# Reading a nanobody interface with ADP-ribose pyrophosphatase, mutation by mutation

The target was ADP-ribose pyrophosphatase from Heyndrickxia. The site combined one face of a helix, largely charged, with neighbouring strands that offered hydrophobic side chains and exposed backbone.

Target sequence: MLYHNLAVVVMVKNNDGKILLVDHPYRGWEFPGGYVNRGETIKEAAIREVEEETGIHIIISKFLGIEQDVEKMTCIIILEGATVSGELIHSDEHKGVEYFSVDEALNKMEIQKYKERLKHCVMEENIPFVL

Starting nanobody: QVQLQESGGGLVQPGGSLRLSCAASGFTNDNAVESWVRQAPGEGREWVSSIYADVPRIYYADSVKGRFTIARDNVKNTLYLLMDSLKSDDTAVYYCARVDEDEGGNVHHYWGQGTQVTVSS

Computed backbone of the complex, before any changes:
Amino acid sequence: MLYHNLAVVVMVKNNDGKILLVDHPYRGWEFPGGYVNRGETIKEAAIREVEEETGIHIIISKFLGIEQDVEKMTCIIILEGATVSGELIHSDEHKGVEYFSVDEALNKMEIQKYKERLKHCVMEENIPFVL
Amino acid sequence: QVQLQESGGGLVQPGGSLRLSCAASGFTNDNAVESWVRQAPGEGREWVSSIYADVPRIYYADSVKGRFTIARDNVKNTLYLLMDSLKSDDTAVYYCARVDEDEGGNVHHYWGQGTQVTVSS
């Protein structure tokens, strides 16, 4: 029996209101995130994936929304997190890790769906959203 | 009301050991990260270690991995830093820090007053 995978992505914000992105070799700049592993909560997966991909420790502050990719059978939970500690590092999976203002992030992101995700995330009247 | 109070600092010889404590009182938010941060004379603050309150995650700076252990006693509401194999460059004021989130999405930062650790022969 087939069912949807569960993934989480995080809009990570620092004290200056900049957001943390990772540069995927094929998709370009995107929110850090990944699949929720067996035996792992959504919050735990979010904290783990952000640390693994960026070296940054976060506290989860808001639920922002849900996206569904029916063709890939994936439900994507979108959270907001605030930076706590850690040191920026690069993972093997990504070409770069960097903080951007929202406007800079919108210019850097190449995939239109990721731009729309960010726009929904920063508009309080649109959260929580289901796309 | 809310308070972080460090203790356990002192003078120790290289290779020695020390246990720092941080008593926490008045905090009600469970979504939290508690940390040790140190500051050597004339330097900026350096993150040392963090422990999450509500997920099983503990992290260490590379400079202290294998020598320091962070632990929490949830009954006493006390954070510990067990320091072994101390070196002269571990000399610093050690601060207890906490970041937590209230139910409204607001993130709060708290600091203790610090405790001096001096490693010298």
């Amino acid at each position: 029996m087939l069912y949807h995978n569960l993934a989480v992505v995080v809009m990570v914000k620092n004290n200056d209101g900049k957001i943390l992105l990772v540069d995927h070799p094929y998709r370009g700049w995107e929110f850090p995130g990944g699949y929720v592993n067996r035996g792992e909560t959504i919050k735990e997966a979010a904290i783990r994936e952000v640390e693994e991909e960026t070296g940054i420790h976060i506290i989860i502050s808001k639920f922002l929304g849900i996206e569904q990719d029916v063709e890939k059978m994936t439900c994507i939970i979108i959270l907001e997190g605030a930076t706590v500690s850690g040191e920026l590092i690069h993972s093997d999976e990504h070409k770069g890790v960097e903080y951007f203002s929202v406007d800079e992030a919108l210019n850097k992101m190449e995939i239109q769906k990721y731009k729309e995700r960010l726009k929904h995330c920063v508009m309080e009247e649109n959260i929580p959203f289901v796309l | 009301q809310v308070q972080l109070q460090e203790s356990g600092g002192g003078l120790v010889q290289p290779g020695g050991s020390l246990r720092l404590s941080c008593a926490a009182s008045g905090f009600t938010n469970d979504n939290a990260v508690e940390s040790w941060v140190r500051q050597a004379p004339g330097e900026g603050r350096e993150w040392v270690s963090s422990i999450y309150a509500d997920v099983p995650r503990i992290y260490y700076a590379d400079s202290v991995k294998g020598r320091f252990t962070i632990a929490r006693d949830n009954v006493k509401n006390t954070l510990y830093l067990l320091m072994d194999s101390l070196k002269s460059d571990d000399t610093a004021v050690y601060y207890c820090a906490r970041v937590d989130e209230d139910e409204g999405g607001n993130v709060h930062h708290y600091w203790g007053q610090g405790t001096q650790v001096t490693v010298s022969s």

All structures and binding effects here were computed, and it would take experiments to confirm them. Numbering runs sequentially along each chain rather than by an antibody scheme, and residues are the nanobody's unless marked as the target's. Each candidate was built on, and compared with, the incumbent, the best design up to that point.

## p.Glu103Gly

With p.Glu103Gly in place, predicted binding rose. Neither glutamate nor glycine at this CDR3 position held a lasting contact with the target, so the contacts did not explain the gain. The candidate became the incumbent.

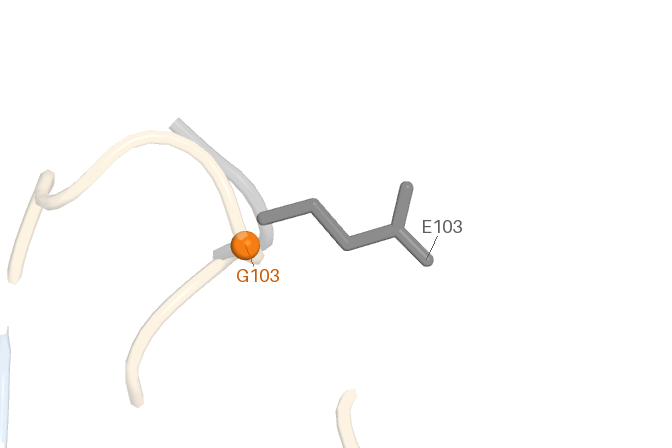
The p.Glu103Gly site, with the old side chain gray and the new residue orange; target residues, blue in close-ups, are too distant to appear. These views use one predicted model apiece and draw its polar contacts as dashes; the discussion ignores those that don't recur across predictions.

## p.Tyr59Lys

The p.Tyr59Lys mutation was predicted to make the binder far less potent. In CDR2, Tyr59 had rested against target Glu51 and His57. Lysine formed a salt bridge with that glutamate but left the histidine, and Tyr52 lost its packing against target Ile58. A charge pair was apparently a poor substitute for the broad aromatic surface, and Tyr59 stayed.

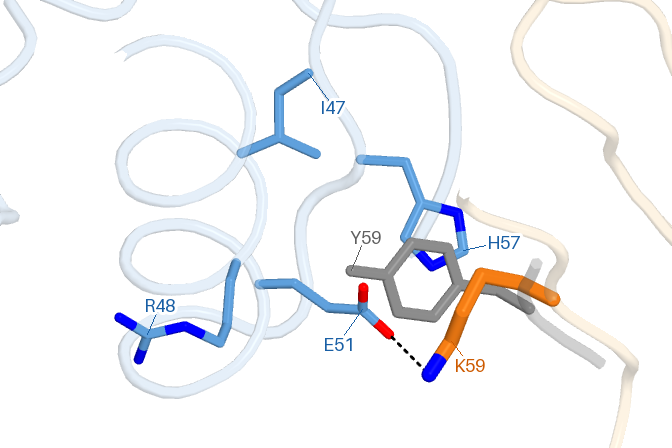
The p.Tyr59Lys site with target Ile47, Arg48, Glu51 and His57.

## p.Asn31Met/p.Tyr52Asp/p.Asp100Tyr

Modelled binding after p.Asn31Met/p.Tyr52Asp/p.Asp100Tyr deteriorated sharply. Asn31 in CDR1 and Tyr52 in CDR2 had hydrogen-bonded to the target backbone at Ile60 and Ile58, respectively, while Asp100 in CDR3 was peripheral. The candidate could not be placed reliably and was dropped. Putting a carboxylate beside target Ile47 and Ile58 was plausibly costly, though no mutation was isolated.

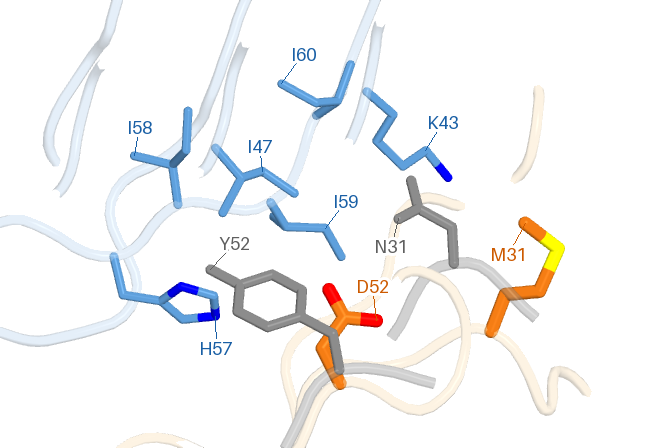
The p.Tyr52Asp/p.Asn31Met sites with target Lys43, Ile47 and His57 through Ile60.

## p.Pro56His

With p.Pro56His in CDR2, computed binding fell. Proline had sat against target Glu44, whereas histidine only grazed it, and Arg57 lost its salt bridge to the same residue. Proline, whose rigid ring may have shaped the loop against the helix, was retained.

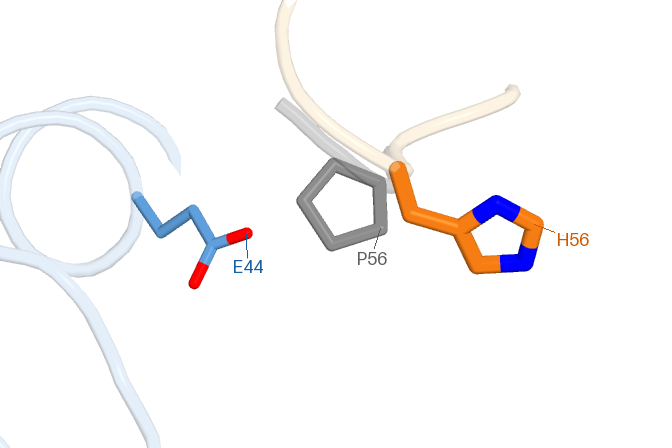
The p.Pro56His site with target Glu44.

## p.Asp100Leu/p.Gly105Leu/p.Val107Ile

The CDR3 combination p.Asp100Leu/p.Gly105Leu/p.Val107Ile was expected to leave the binder much weaker than the incumbent. Position 100 remained marginal, Leu105 reached target Lys62, and residue 107 shifted from target Ile59 to Ser61, which Glu101 stopped touching. The added bulk may have displaced the loop. None of the mutations was kept.

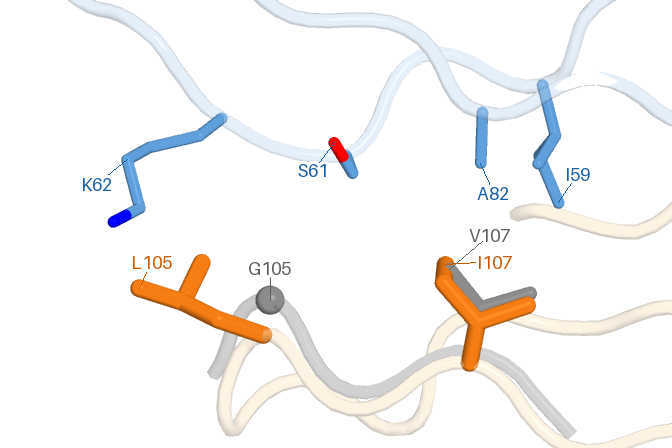
The p.Val107Ile/p.Gly105Leu sites with target Ile59, Ser61, Lys62 and Ala82.

## p.Asn31Tyr

Predicted binding after p.Asn31Tyr worsened greatly. Tyrosine preserved asparagine's contact with target Ile59 and its backbone hydrogen bond, and added packing against target Lys43 and Ile60. Elsewhere, Val107 met target Ala82, but Arg57 lost its bridge to target Glu44 and Glu101 left target Ser61. Accommodating the ring perhaps disturbed the wider fit, and Asn31 stayed.

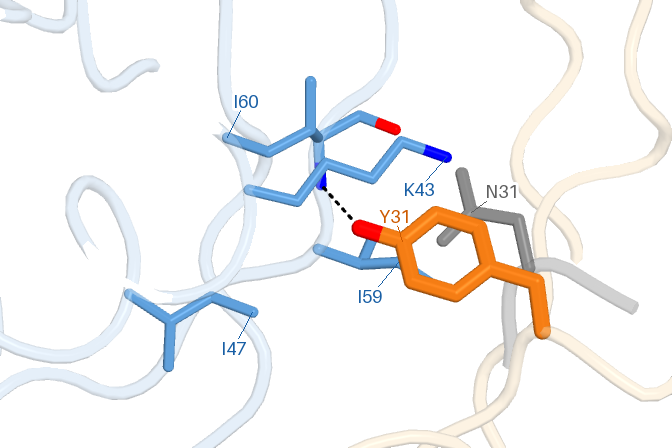
The p.Asn31Tyr site with target Lys43, Ile47, Ile59 and Ile60.

## p.Arg57Ile

With p.Arg57Ile in CDR2, modelled binding rose. Arginine had formed salt bridges with target Glu40 and Glu44, but also lay against the positively charged target Arg48. Isoleucine instead met target Ile47, while Asn31 gained a hydrogen bond to target Lys43. Relief from repulsion and the new hydrophobic contact probably outweighed losing the bridges and Val55's contact with target Ile47. This became the incumbent.

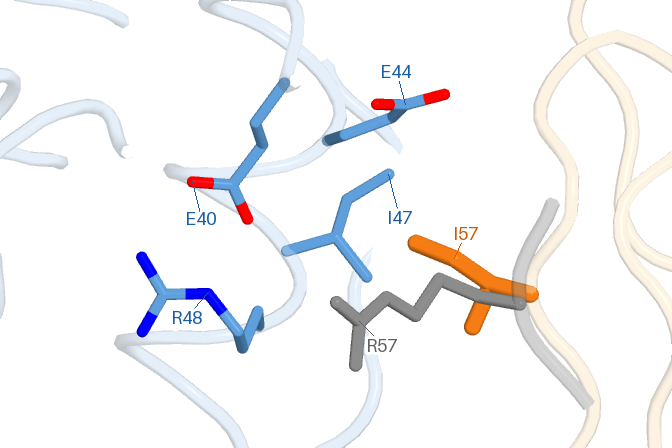
The p.Arg57Ile site with target Glu40, Glu44, Ile47 and Arg48.

## p.Asn29Ser/p.Glu101Val/p.His109Arg

Together, p.Asn29Ser/p.Glu101Val/p.His109Arg were predicted to make the binder more potent. Position 29 in CDR1 stayed off the interface. In CDR3, Val101 kept glutamate's contact with target Ser61 and added the hydrophobic target Ile59. Where histidine had only brushed target Thr83, the longer Arg109 hydrogen-bonded to its backbone and to target Asn15.

Either CDR3 change could have helped, even as Val107 left target Ile59 and Asn31 lost its bond to target Lys43. All three mutations were carried forward.

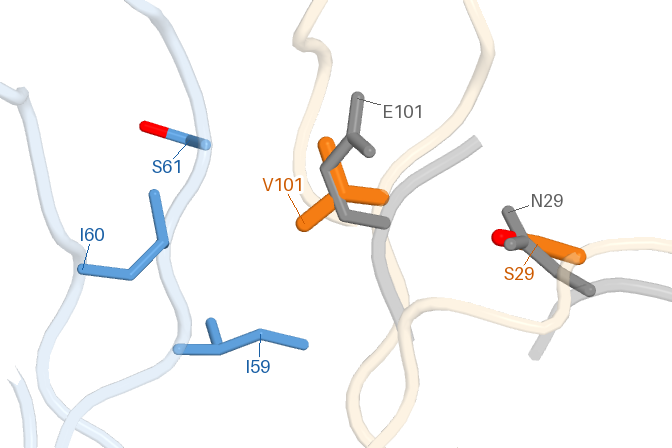
The p.Glu101Val/p.Asn29Ser sites with target Ile59, Ile60 and Ser61.

## p.Val33Ser/p.Ser50Arg/p.Tyr52Lys

Computed binding after p.Val33Ser/p.Ser50Arg/p.Tyr52Lys deteriorated severely. Val33 in CDR1 had covered target Ile59 and Val84, Tyr52 had covered target Ile47 and Ile58, and Ser50 in CDR2 had skimmed target Ser85. No dependable complex emerged, so the new contacts were unknown, but polar and charged groups likely suited this greasy patch poorly. The incumbent stood.

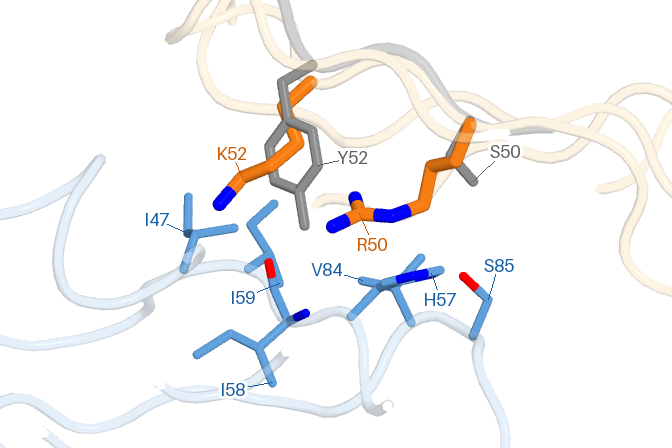
The p.Tyr52Lys/p.Ser50Arg sites, laid onto the earlier design's pose, with target Ile47, His57, Ile58, Ile59, Val84 and Ser85.

## p.Val101Phe

With p.Val101Phe in place, predicted binding fell steeply. Phenylalanine still touched target Ser61 but lost valine's contact with target Ile59, although Arg109 gained packing against target Asn15. A compact shape seemed to matter more here than hydrophobicity alone, and Val101 remained.

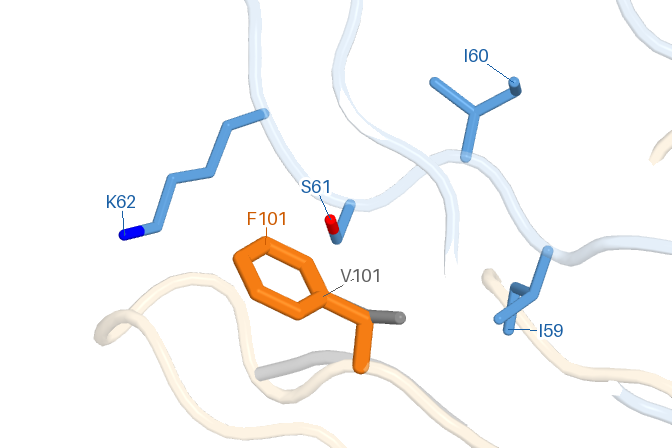
The p.Val101Phe site with target Ile59 through Lys62.

## p.Asn31Thr

The p.Asn31Thr candidate was expected to be about as potent as the incumbent. Threonine stayed against target Ile59 but gave up the hydrogen bond to the backbone of target Ile60. Since tyrosine had kept that bond and fared much worse, modest size looked more important than the bond itself. The incumbent kept Asn31.

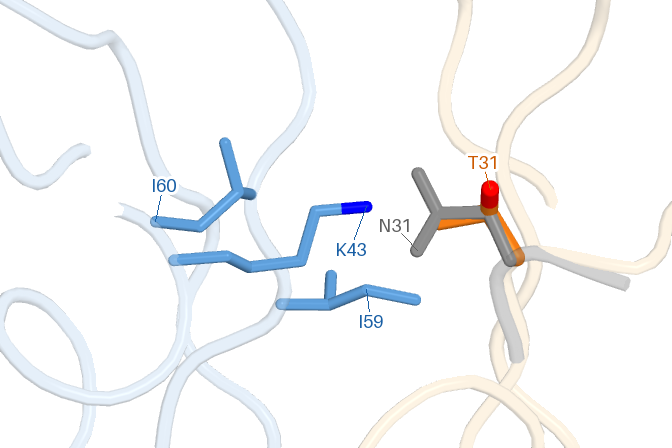
The p.Asn31Thr site with target Lys43, Ile59 and Ile60.

## p.Tyr52Ala

Modelled binding after p.Tyr52Ala declined. Tyrosine had lain against target Ile47 and Ile58 and hydrogen-bonded to the latter's backbone. Alanine made no lasting contact, and Tyr59 also lost touch with target Ile47. Tyr52 was retained, its ring and hydroxyl apparently well matched to a spot that offered both hydrophobic surface and free backbone.

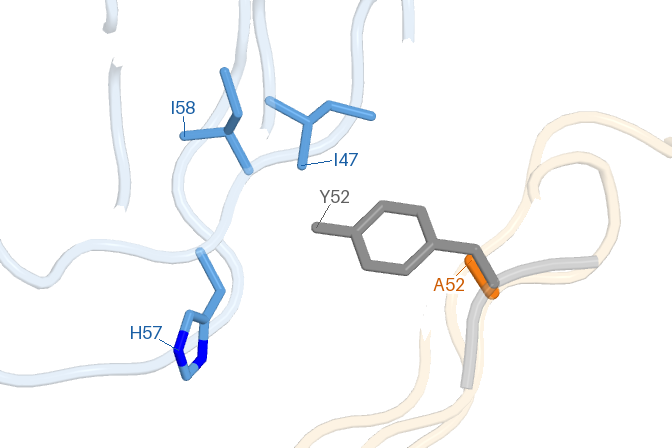
The p.Tyr52Ala site with target Ile47, His57 and Ile58.

## p.Asp54Trp

With p.Asp54Trp in CDR2, computed binding fell. Aspartate had formed a salt bridge with target Lys43, whereas tryptophan found no stable partner. Val55 also parted from that lysine, and Tyr59 from target Ile47. This charge pair appeared useful, and Asp54 stayed.

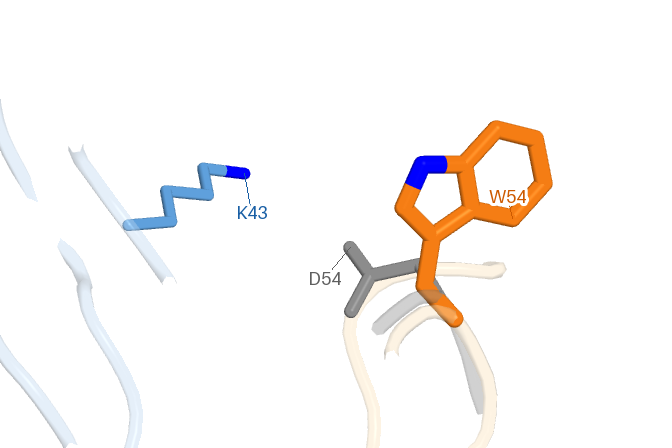
The p.Asp54Trp site with target Lys43.

## p.Ser35Asn/p.Val107Ala/p.Arg109Trp

The set p.Ser35Asn/p.Val107Ala/p.Arg109Trp left predicted potency roughly unchanged. Position 35 in CDR1 only grazed target Val84 either way, and shortening Val107 loosened its contact with target Ala82. Trp109 exchanged arginine's hydrogen bonds for packing against target Val84, which may have offset the losses. The incumbent was kept.

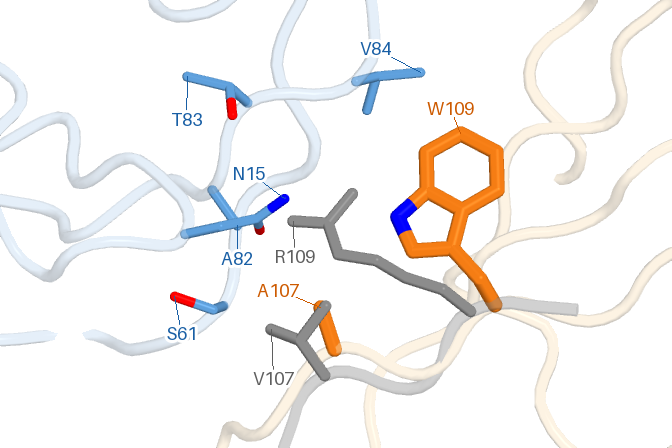
The p.Arg109Trp/p.Val107Ala sites with target Asn15, Ser61, Ala82, Thr83 and Val84.

## p.Val99Trp/p.Asp100Tyr/p.Gly105Leu

Expected binding after p.Val99Trp/p.Asp100Tyr/p.Gly105Leu deteriorated. In CDR3, Trp99 touched target Val84 as valine had, position 100 stayed marginal, and Leu105 reached target Lys62. However, Val33 lost target Val84, and Arg109 lost its bonds to target Asn15 and Thr83. The larger residues may have crowded out their neighbours, and the candidate was set aside.

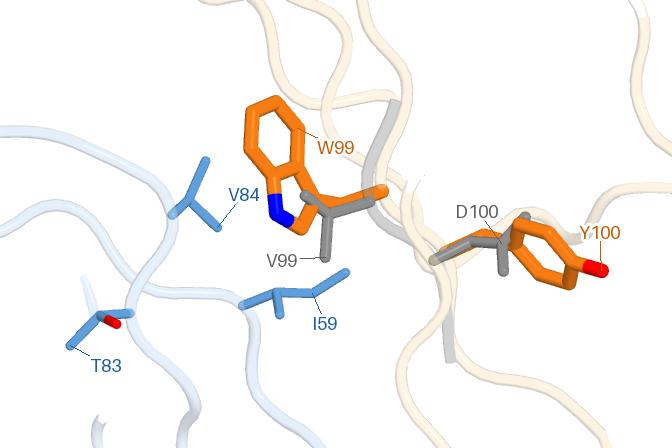
The p.Val99Trp/p.Asp100Tyr sites with target Ile59, Thr83 and Val84.

## p.Asn31Val/p.Tyr52Val/p.Gly105Asn

With p.Asn31Val/p.Tyr52Val/p.Gly105Asn in place, modelled binding dropped sharply. Val31 still met target Ile59, but Val52 lost hold of the target, and neither valine could replace the hydrogen bonds to its backbone. Asn105 reached target Lys62, while Pro56 and Tyr59 lost target Glu44 and Ile47, respectively. Removing Tyr52 probably contributed, given the alanine result, though the mutations' shares could not be separated. The incumbent stood.

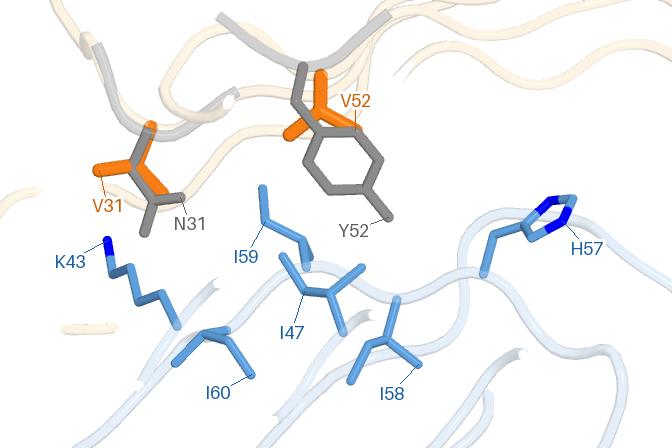
The p.Asn31Val/p.Tyr52Val sites with target Lys43, Ile47 and His57 through Ile60.

## The overall best and what the target wants

The best design carried p.Asn29Ser/p.Arg57Ile/p.Glu101Val/p.Glu103Gly/p.His109Arg. It was predicted to bind far better than the start, with a confidently modelled interface.

Final sequence: QVQLQESGGGLVQPGGSLRLSCAASGFTSDNAVESWVRQAPGEGREWVSSIYADVPIIYYADSVKGRFTIARDNVKNTLYLLMDSLKSDDTAVYYCARVDVDGGGNVHRYWGQGTQVTVSS

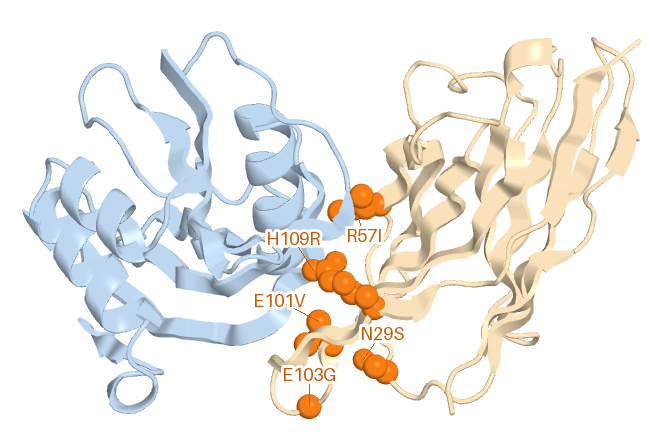
The whole final complex, with the target pale blue, the binder pale orange and side chains that differ from the start as orange spheres.

Along the helix and adjoining strand, the predictions favored tyrosines at binder positions 52 and 59, Asp54 opposite target Lys43, proline at 56, and isoleucine over arginine at 57, near target Ile47 and Arg48.

Across the strands, they favored compact side chains: asparagine or threonine at 31, and valines at 33, 99 and 101 over target Ile59 and Val84. Framework Trp47 contacted target His57 and Ser85 but was never varied. Position 109 seemed to accept either hydrogen-bonding arginine or aromatic tryptophan, though both were seen only in combinations. Away from the contacts, glycine was preferred to glutamate at 103.

The predictions argued against large rings at 31, 54 and 101, against removing either CDR2 tyrosine, and against adding bulk at several CDR3 positions at once.